The target is a winged helix-turn-helix domain-containing protein from Helicobacter pylori.

Target sequence: MTKVDAIKKVMEDNKGIVSWTILYNQIEKYYPSIRAPKEWEAGLRGVLYREIRNHKNFKKVGLSLYALLDYQKKS

Starting antibody Fv, numbered sequentially along each chain (H: heavy, L: light; unprefixed residues are the target's): VH: QVQLKESGPGLVAPSQSLSITCTVSGFSLTSYDVNWVRQPPGKGLEWLGMIDVFDETGYNSALKSRLSISKDNSKSQVFLKMNSLHTDDTARYYCARGNGTGMDYWGQGTTLTVSS VL: DIQMTQSPASLSASVGETVTITCRASGNIILALAWYQQKQGKSPQLLVYYTSKLADGVPSRFSGSGSGTQYSLKINSLQPEDFGSYYCQHNFGSPRTFGGGTKLEIK

Computed backbone of the complex, before any changes:
């Protein structure tokens, strides 16, 4: 399972949207070795930011809020 | 080593504008957010705003009409501008690095006094 | 905007006591809560992020907890170096408001 796949799984568990609080805390469920590197949080941000900059898989929906591309805000 | 340093005018008259520069080192503005926070003498912390890695800004709602935050990634600088200064804007102004969950490194702050 | 109501505003306690500081958010912040310590004349320092995770170098006598709109910082076995001001802050979206602060004085 890639880090991108793990991020998708965490978003799916949280109705398609995450904060960094949710993502850092829940990603280990799907990527058990995520914390092995010392700068793992920065590495995970790098993955997410690269995907968003390349218009792949995820989108930014607010300050520190990220979602699946097909996310639709419920009102 | 991560460092942030604020540089500003110190003393400004009412109705003028404030410009403060935050110069950062030890990290990239493409990887971390920067927040601005102020603290009036003897009072608590007040979040002013932030700029994220995608150049999106967020502001304190009460001050939004007077605030502007920008950055230059290549110079490792973040800029705070505040218009229409009032004596109540007298405070220590900080910049701080953010990672989405908190501000882990703070500058020493710079004092602004708004006085005629 | 989400407002943070922090209590108490001031607190006096003796070395060795356990103290608790609380923050209430006006809306659900989904664990997006940090705590800062500020010693007199110094910049604030991050103590806790993610509601309960200690920043590097923070002693284990500090603990954070909470969910939804209710959050707490607990200091077990209070030490002389713990005096100062404490602030909560949410970082769920924008704006990222601080609580009003708690001044902790050691008796």
């Amino acid at each position: 399972m890639t880090k991108v796949d793990a991020i998708k799984k965490v978003m799916e568990d949280n109705k398609g949207i995450v904060s960094w609080t949710i993502l850092y805390n829940q990603i280990e469920k799907y990527y058990p070795s995520i914390r092995a590197p010392k700068e793992w949080e920065a590495g995970l941000r790098g993955v997410l930011y690269r995907e968003i900059r390349n218009h792949k898989n995820f989108k930014k929906v607010g300050l520190s809020l990220y979602a699946l591309l097909d996310y639709q805000k419920k009102s | 080593q991560v460092q942030l340093k604020e540089s500003g005018p110190g003393l400004v008259a009412p109705s003028q504008s404030l410009s403060i520069t935050c110069t950062v080192s030890g990290f990239s503005l493409t990887s971390y957010d920067v927040n601005w926070v102020r603290q009036p003498p003897g009072k608590g912390l007040e979040w002013l705003g932030m700029i994220d890695v995608f150049d999106e800004t967020g502001y304190n709602s009460a001050l939004k009409s007077r605030l502007s935050i920008s950055k230059d990634n290549s110079k490792s600088q973040v800029f705070l501008k505040m218009n229409s200064l009032h004596t109540d804007d007298t405070a220590r102004y900080y910049c701080a690095r953010g990672n989405g969950t908190g501000m882990d490194y703070w500058g020493q702050g710079t004092t602004l006094t708004v006085s005629s | 905007d989400i407002q943070m109501t922090q209590s108490p505003a001031s607190l006096s306690a003796s070395v060795g006591e356990t103290v608790t500081i609380t923050c209430r958010a006006s809306g659900n912040i989904i664990l997006a809560l940090a705590w800062y310590q500020q010693k007199q004349g110094k910049s604030p320092q991050l103590l806790v992020y993610y509601t309960s995770k200690l920043a590097d170098g923070v002693p284990s006598r500090f603990s954070g907890s909470g969910s939804g709109t209710q959050y707490s910082l607990k200091i077990n076995s209070l030490q002389p170096e713990d005096f100062g001001s404490y602030y909560c802050q949410h970082n769920f979206g924008s704006p990222r408001t601080f609580g009003g602060g708690t001044k902790l004085e050691i008796k």

All structures and binding effects here are computed predictions, not measurements.

## Step 1

What happens to binding with V to F at position H:53 and L to N at L:31? It likely drops sharply. In CDR-H2, H:V53 rests against Y49, while phenylalanine also reaches W20 and R45. However, the hydrogen bonds from H:T30 to R53 and H:Y32 to R45 disappear, perhaps displaced by the added bulk. Either residue at L:31 only grazes T21.

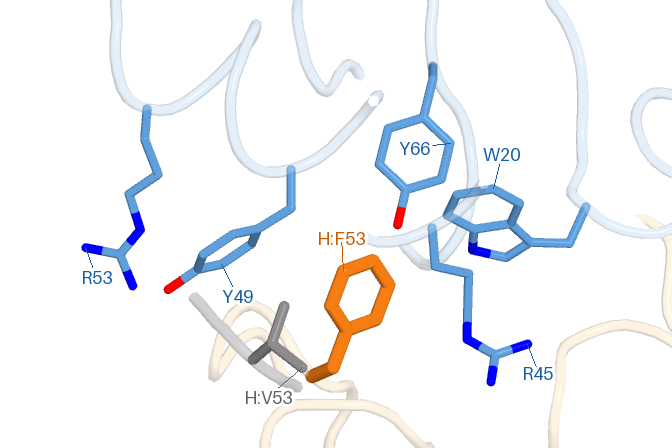
V to F at H:53 near W20, R45 and Y49, with the old side chain gray, the new one orange and target residues blue. These views use one predicted model apiece and draw its polar contacts as dashes; the text counts only contacts that most of the models share.

## Step 2

Are D to S at H:52 and F to V at H:54 harmful or helpful? Very harmful, by prediction. H:D52 forms a salt bridge with K60 and lies against L63; serine holds neither. The H:F54 ring covers Y49, I52, R53 and K60, whereas the smaller valine reaches only Y49. Either loss could be responsible.

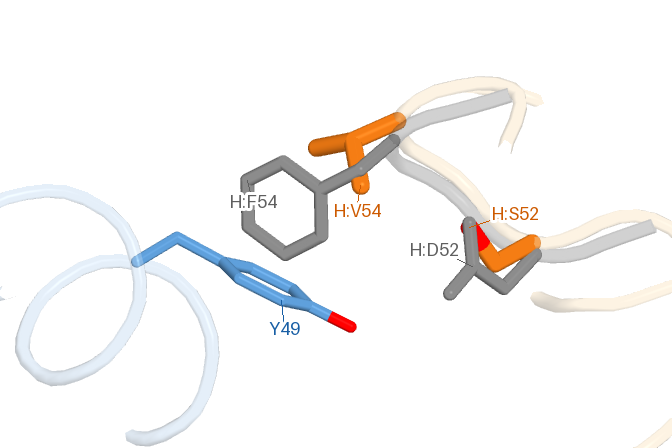
D to S at H:52 and F to V at H:54 near Y49, with the old binder laid onto the new pose.

## Step 3

Do D to N at H:52 and R to L at L:96 give tighter binding than the best design so far? No, predicted binding is much weaker. Asparagine resembles aspartate but lacks its charge, and the K60 salt bridge goes. In CDR-L3, leucine cannot replace the hydrogen bond from L:R96 to S64.

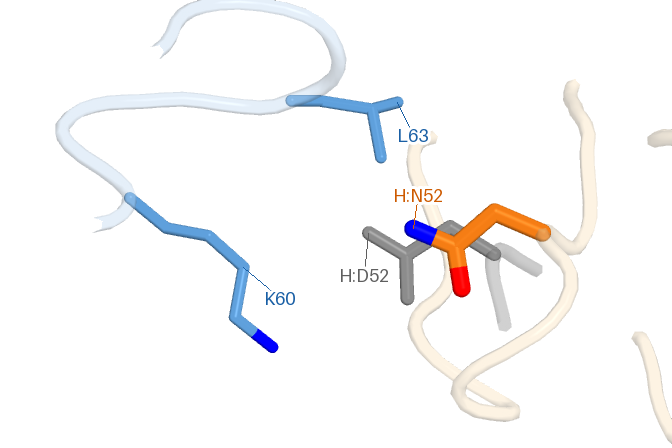
D to N at H:52 beside K60 and L63.

## Step 4

Are D to P at H:52 and F to L at H:54 deleterious? Yes, severely so in the prediction. The model cannot place this variant reliably, so its contacts are unknown. Proline removes the charge facing K60 and may distort the loop.

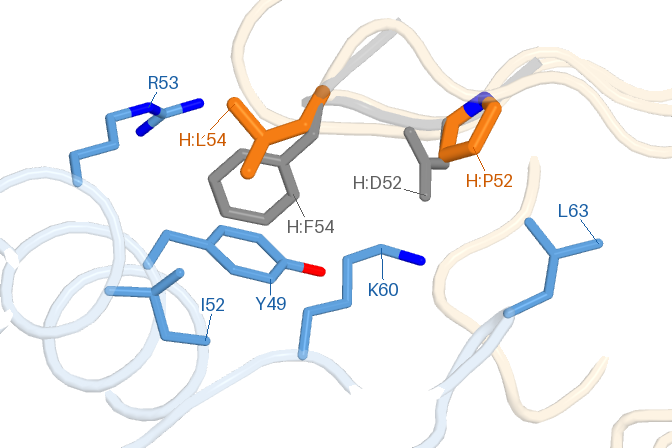
D to P at H:52 and F to L at H:54, laid onto the earlier pose near Y49, I52, R53, K60 and L63.

## Step 5

Does affinity rise or fall with D to M at H:52 and L to H at L:31? It is expected to fall steeply. Methionine touches L63 and S64 but cannot pair with K60, and histidine, like leucine, only skims T21. Hydrophobic contact seems a poor substitute for the salt bridge.

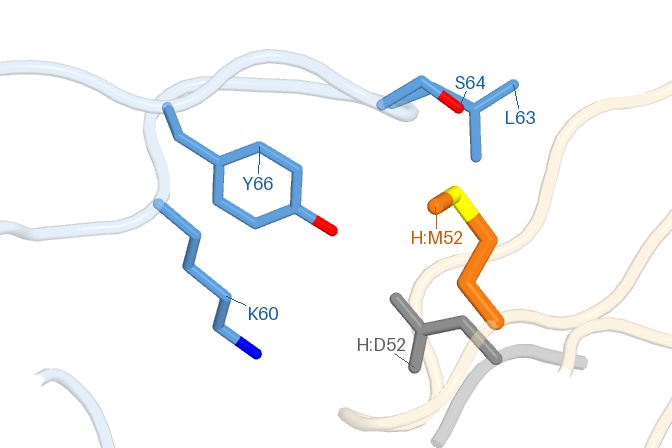
D to M at H:52 among K60, L63, S64 and Y66.

## Step 6

What happens to binding with S to Y at H:31 and F to L at H:54? It likely goes down. In CDR-H1, serine scarcely meets the target, while tyrosine lies against A42 and G46 and bonds to R45 through its backbone. Leucine keeps Y49, I52 and R53 but loses K60. The H:T30–R53 and H:Y32–R45 hydrogen bonds also break, so the losses may outweigh the new contacts.

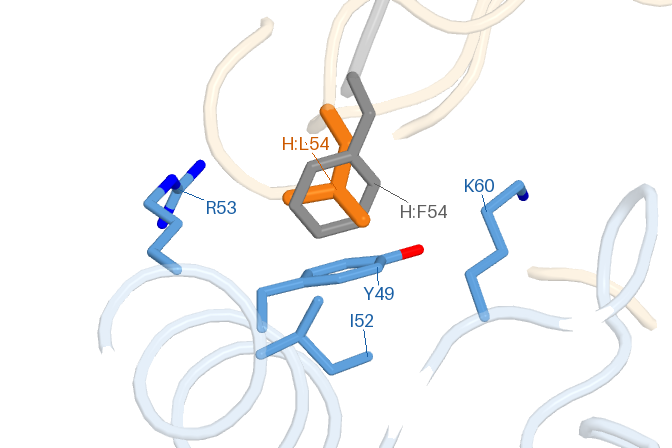
F to L at H:54 beside Y49, I52, R53 and K60.

## Step 7

Do D to W at H:52 and L to I at L:31 help or harm the complex? They are predicted to harm it greatly. No dependable binding arrangement emerges, so contacts cannot explain the result. Still, every replacement of H:D52 removes its charge and fares badly, suggesting that K60 needs this partner, although each comes with a second swap.

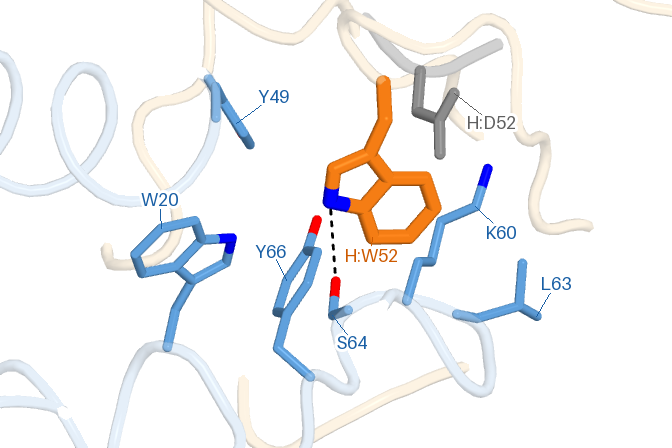
D to W at H:52 near Y49, K60, L63 and S64.

## Step 8

Do L to G at L:31 and K to R at L:53 tighten binding? Yes, in the model, and both are carried forward. Glycine still barely meets T21, and arginine, like lysine, sits near the positive R35. A hydrogen bond appears between L:Y49 and E41, possibly through a small shift of the light chain, but neither swap's own contacts explain the gain.

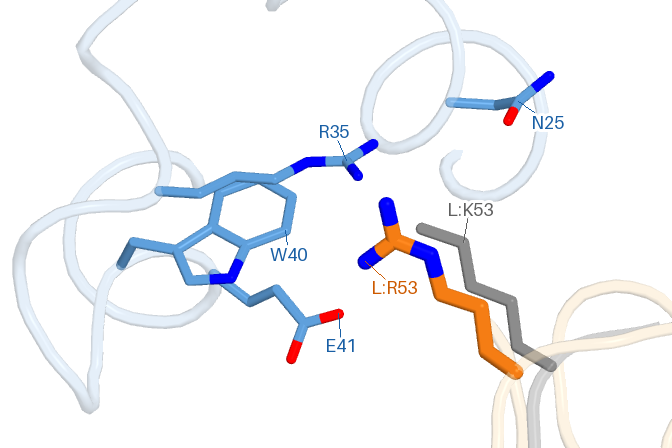
K to R at L:53 near N25, R35, W40 and E41.

## Step 9

Are E to D at H:56 and R back to K at L:53 deleterious? No, they are predicted to be neutral, and neither is kept. The shorter aspartate retains glutamate's salt bridge with K60 while giving up G62 and L63. Lysine leaves the same positive charge near R35.

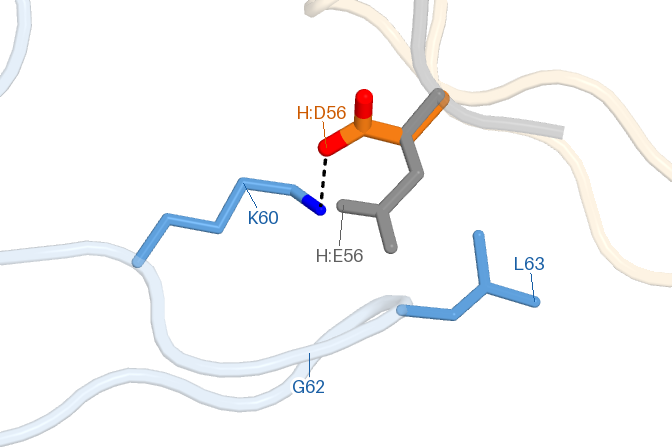
E to D at H:56 beside K60, G62 and L63.

## Step 10

Does the binder gain or lose affinity with E to D at H:56 and T to V at H:101? It gains predicted affinity, and both swaps join the best design so far. Aspartate again pairs with K60. In CDR-H3, threonine touches only Y24, whereas valine meets W20, T21 and Y24. Trading a hydroxyl for a methyl plausibly suits this aromatic patch, though valine is not tested alone.

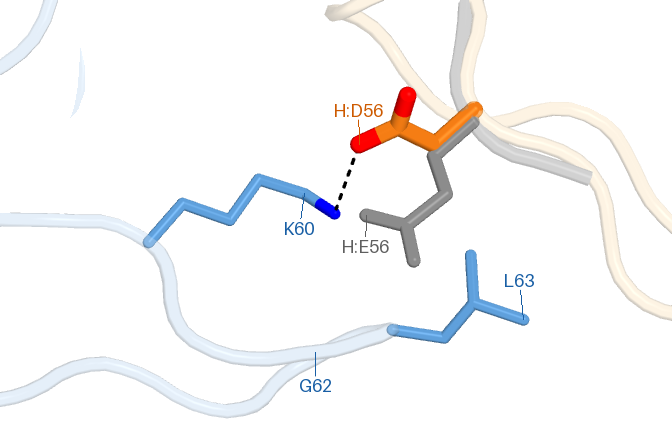
E to D at H:56 with K60, G62 and L63.

## Step 11

What happens to binding with Y to K at L:49? It likely goes up, and the swap stays. At this framework position, a hydrogen bond to E41 becomes a salt bridge. Charge pairing apparently outweighs the contacts lost elsewhere, including the H:N99 backbone bond to Y24 and the touch of H:V101 on T21.

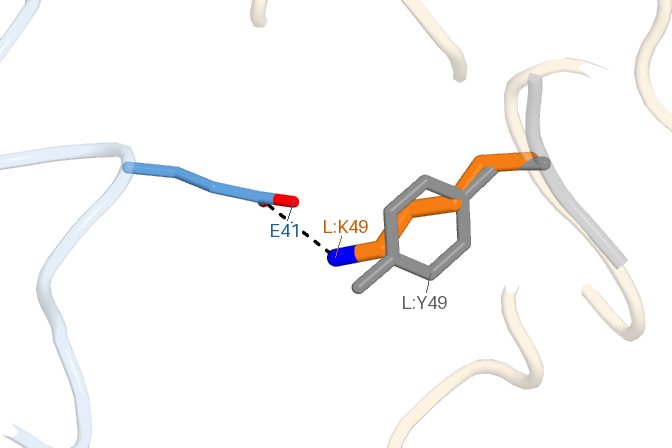
Y to K at L:49 beside E41.

## Step 12

Are D to G at H:56 and S to N at L:94 harmful or helpful? Neither; the prediction is roughly neutral, and they are set aside. Glycine gives up a salt bridge with K60, while asparagine settles against L63, which serine only brushes. These effects may cancel, or H:D52 may be partner enough for K60.

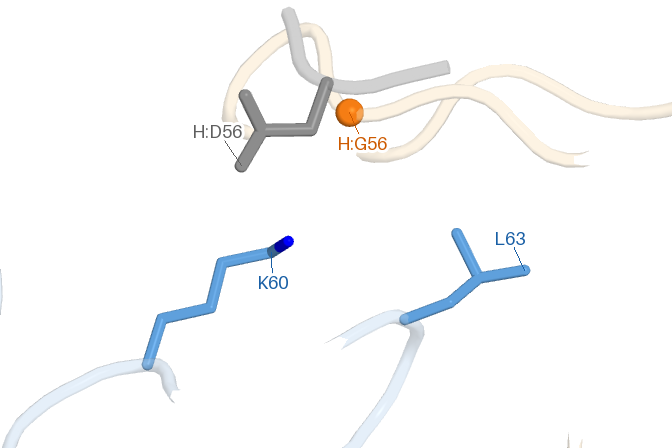
D to G at H:56 near K60 and L63.

## Step 13

Do D back to E at H:56 and K back to Y at L:49 beat the best design so far? No, modelled binding is weaker. Glutamate keeps the K60 bridge and regains G62 and L63, but tyrosine hardly reaches E41. Given step 11, losing the lysine's salt bridge is the likelier cause.

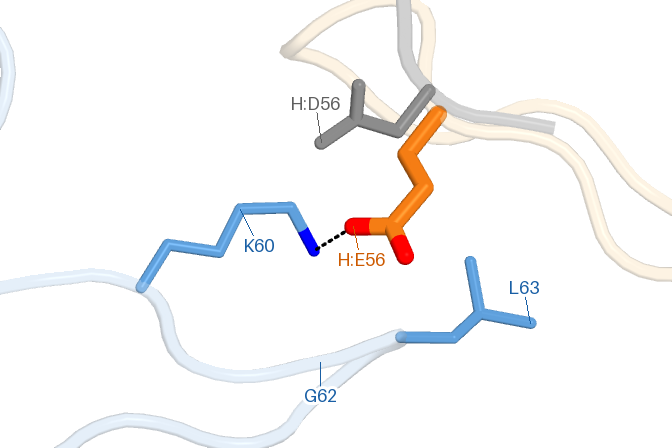
D to E at H:56 beside K60, G62 and L63.

## Step 14

Are N to W at H:99 and G to M at H:100 deleterious? Yes, strongly, according to the model. Tryptophan extends asparagine's R45 contact to E41 and A42, and methionine presses on W20 and R45 where glycine made little contact. Meanwhile H:V101 leaves W20 and Y24, and H:Y32 loses its bond to R45. The bulkier loop may crowd out better interactions.

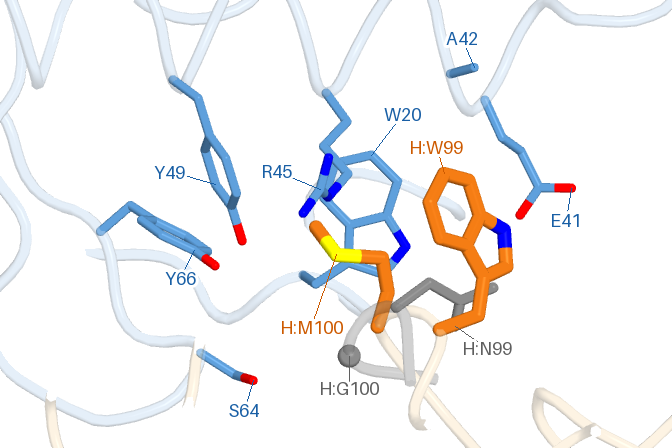
N to W at H:99 and G to M at H:100 near W20, E41, A42 and R45.

## Step 15

Does G to N at L:93 raise or lower affinity? Neither; computed affinity is about the same, and the swap is not kept. Glycine just brushes L63 and asparagine makes no lasting contact, so this position seems peripheral.

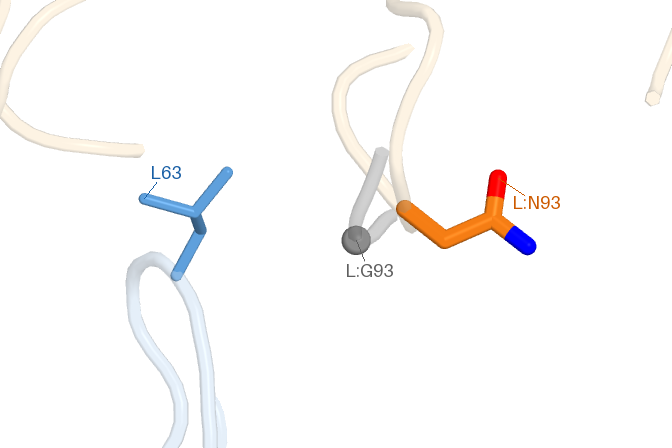
G to N at L:93 near L63.

## Step 16

What happens to binding with A to V at L:32? It likely goes down. Valine sits against T21, which alanine barely reaches, and L:Y50 gains contact with N25. These additions do not explain the decline, though the branched side chain may fit poorly.

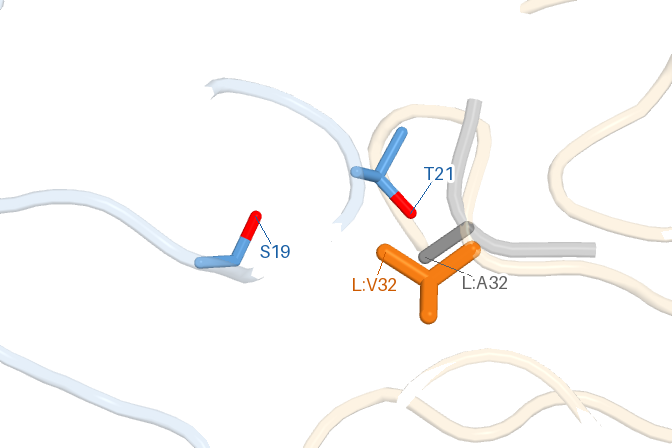
A to V at L:32 near S19 and T21.

## What the predictions favor

The best design overall comes from step 11 and carries H:D56, H:V101, L:G31, L:K49 and L:R53. It is predicted to bind far better than the start, with a confidently modelled interface.

Final sequence: VH: QVQLKESGPGLVAPSQSLSITCTVSGFSLTSYDVNWVRQPPGKGLEWLGMIDVFDDTGYNSALKSRLSISKDNSKSQVFLKMNSLHTDDTARYYCARGNGVGMDYWGQGTTLTVSS VL: DIQMTQSPASLSASVGETVTITCRASGNIIGALAWYQQKQGKSPQLLVKYTSRLADGVPSRFSGSGSGTQYSLKINSLQPEDFGSYYCQHNFGSPRTFGGGTKLEIK

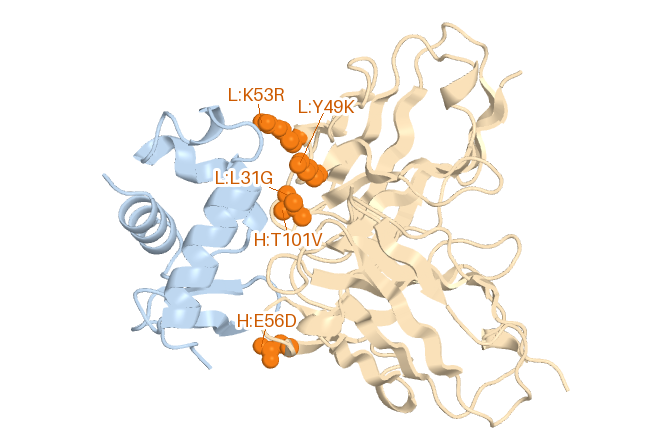
The final complex, with the target pale blue, the binder pale orange and side chains that differ from the start as orange spheres.

The predictions favor matching the target's charges: aspartate at H:52 for K60 and lysine at L:49 for E41. The second acid facing K60, at H:56, appears more negotiable. They also favor an aromatic H:F54 across Y49, I52, R53 and K60, with compact valines at H:53 against Y49 and at H:101 against W20 and Y24. L:Y50 supports the interface along T21, Y24 and E41, and hydrogen bonds from H:T30 to R53, H:Y32 to R45 and L:R96 to S64 look worth preserving.

They argue against neutralizing H:52, shrinking H:54, or adding bulk at H:53, H:99, H:100 or L:32, although only the L:32 swap is tested alone. On this target, extra contact by itself does not reliably improve predicted binding.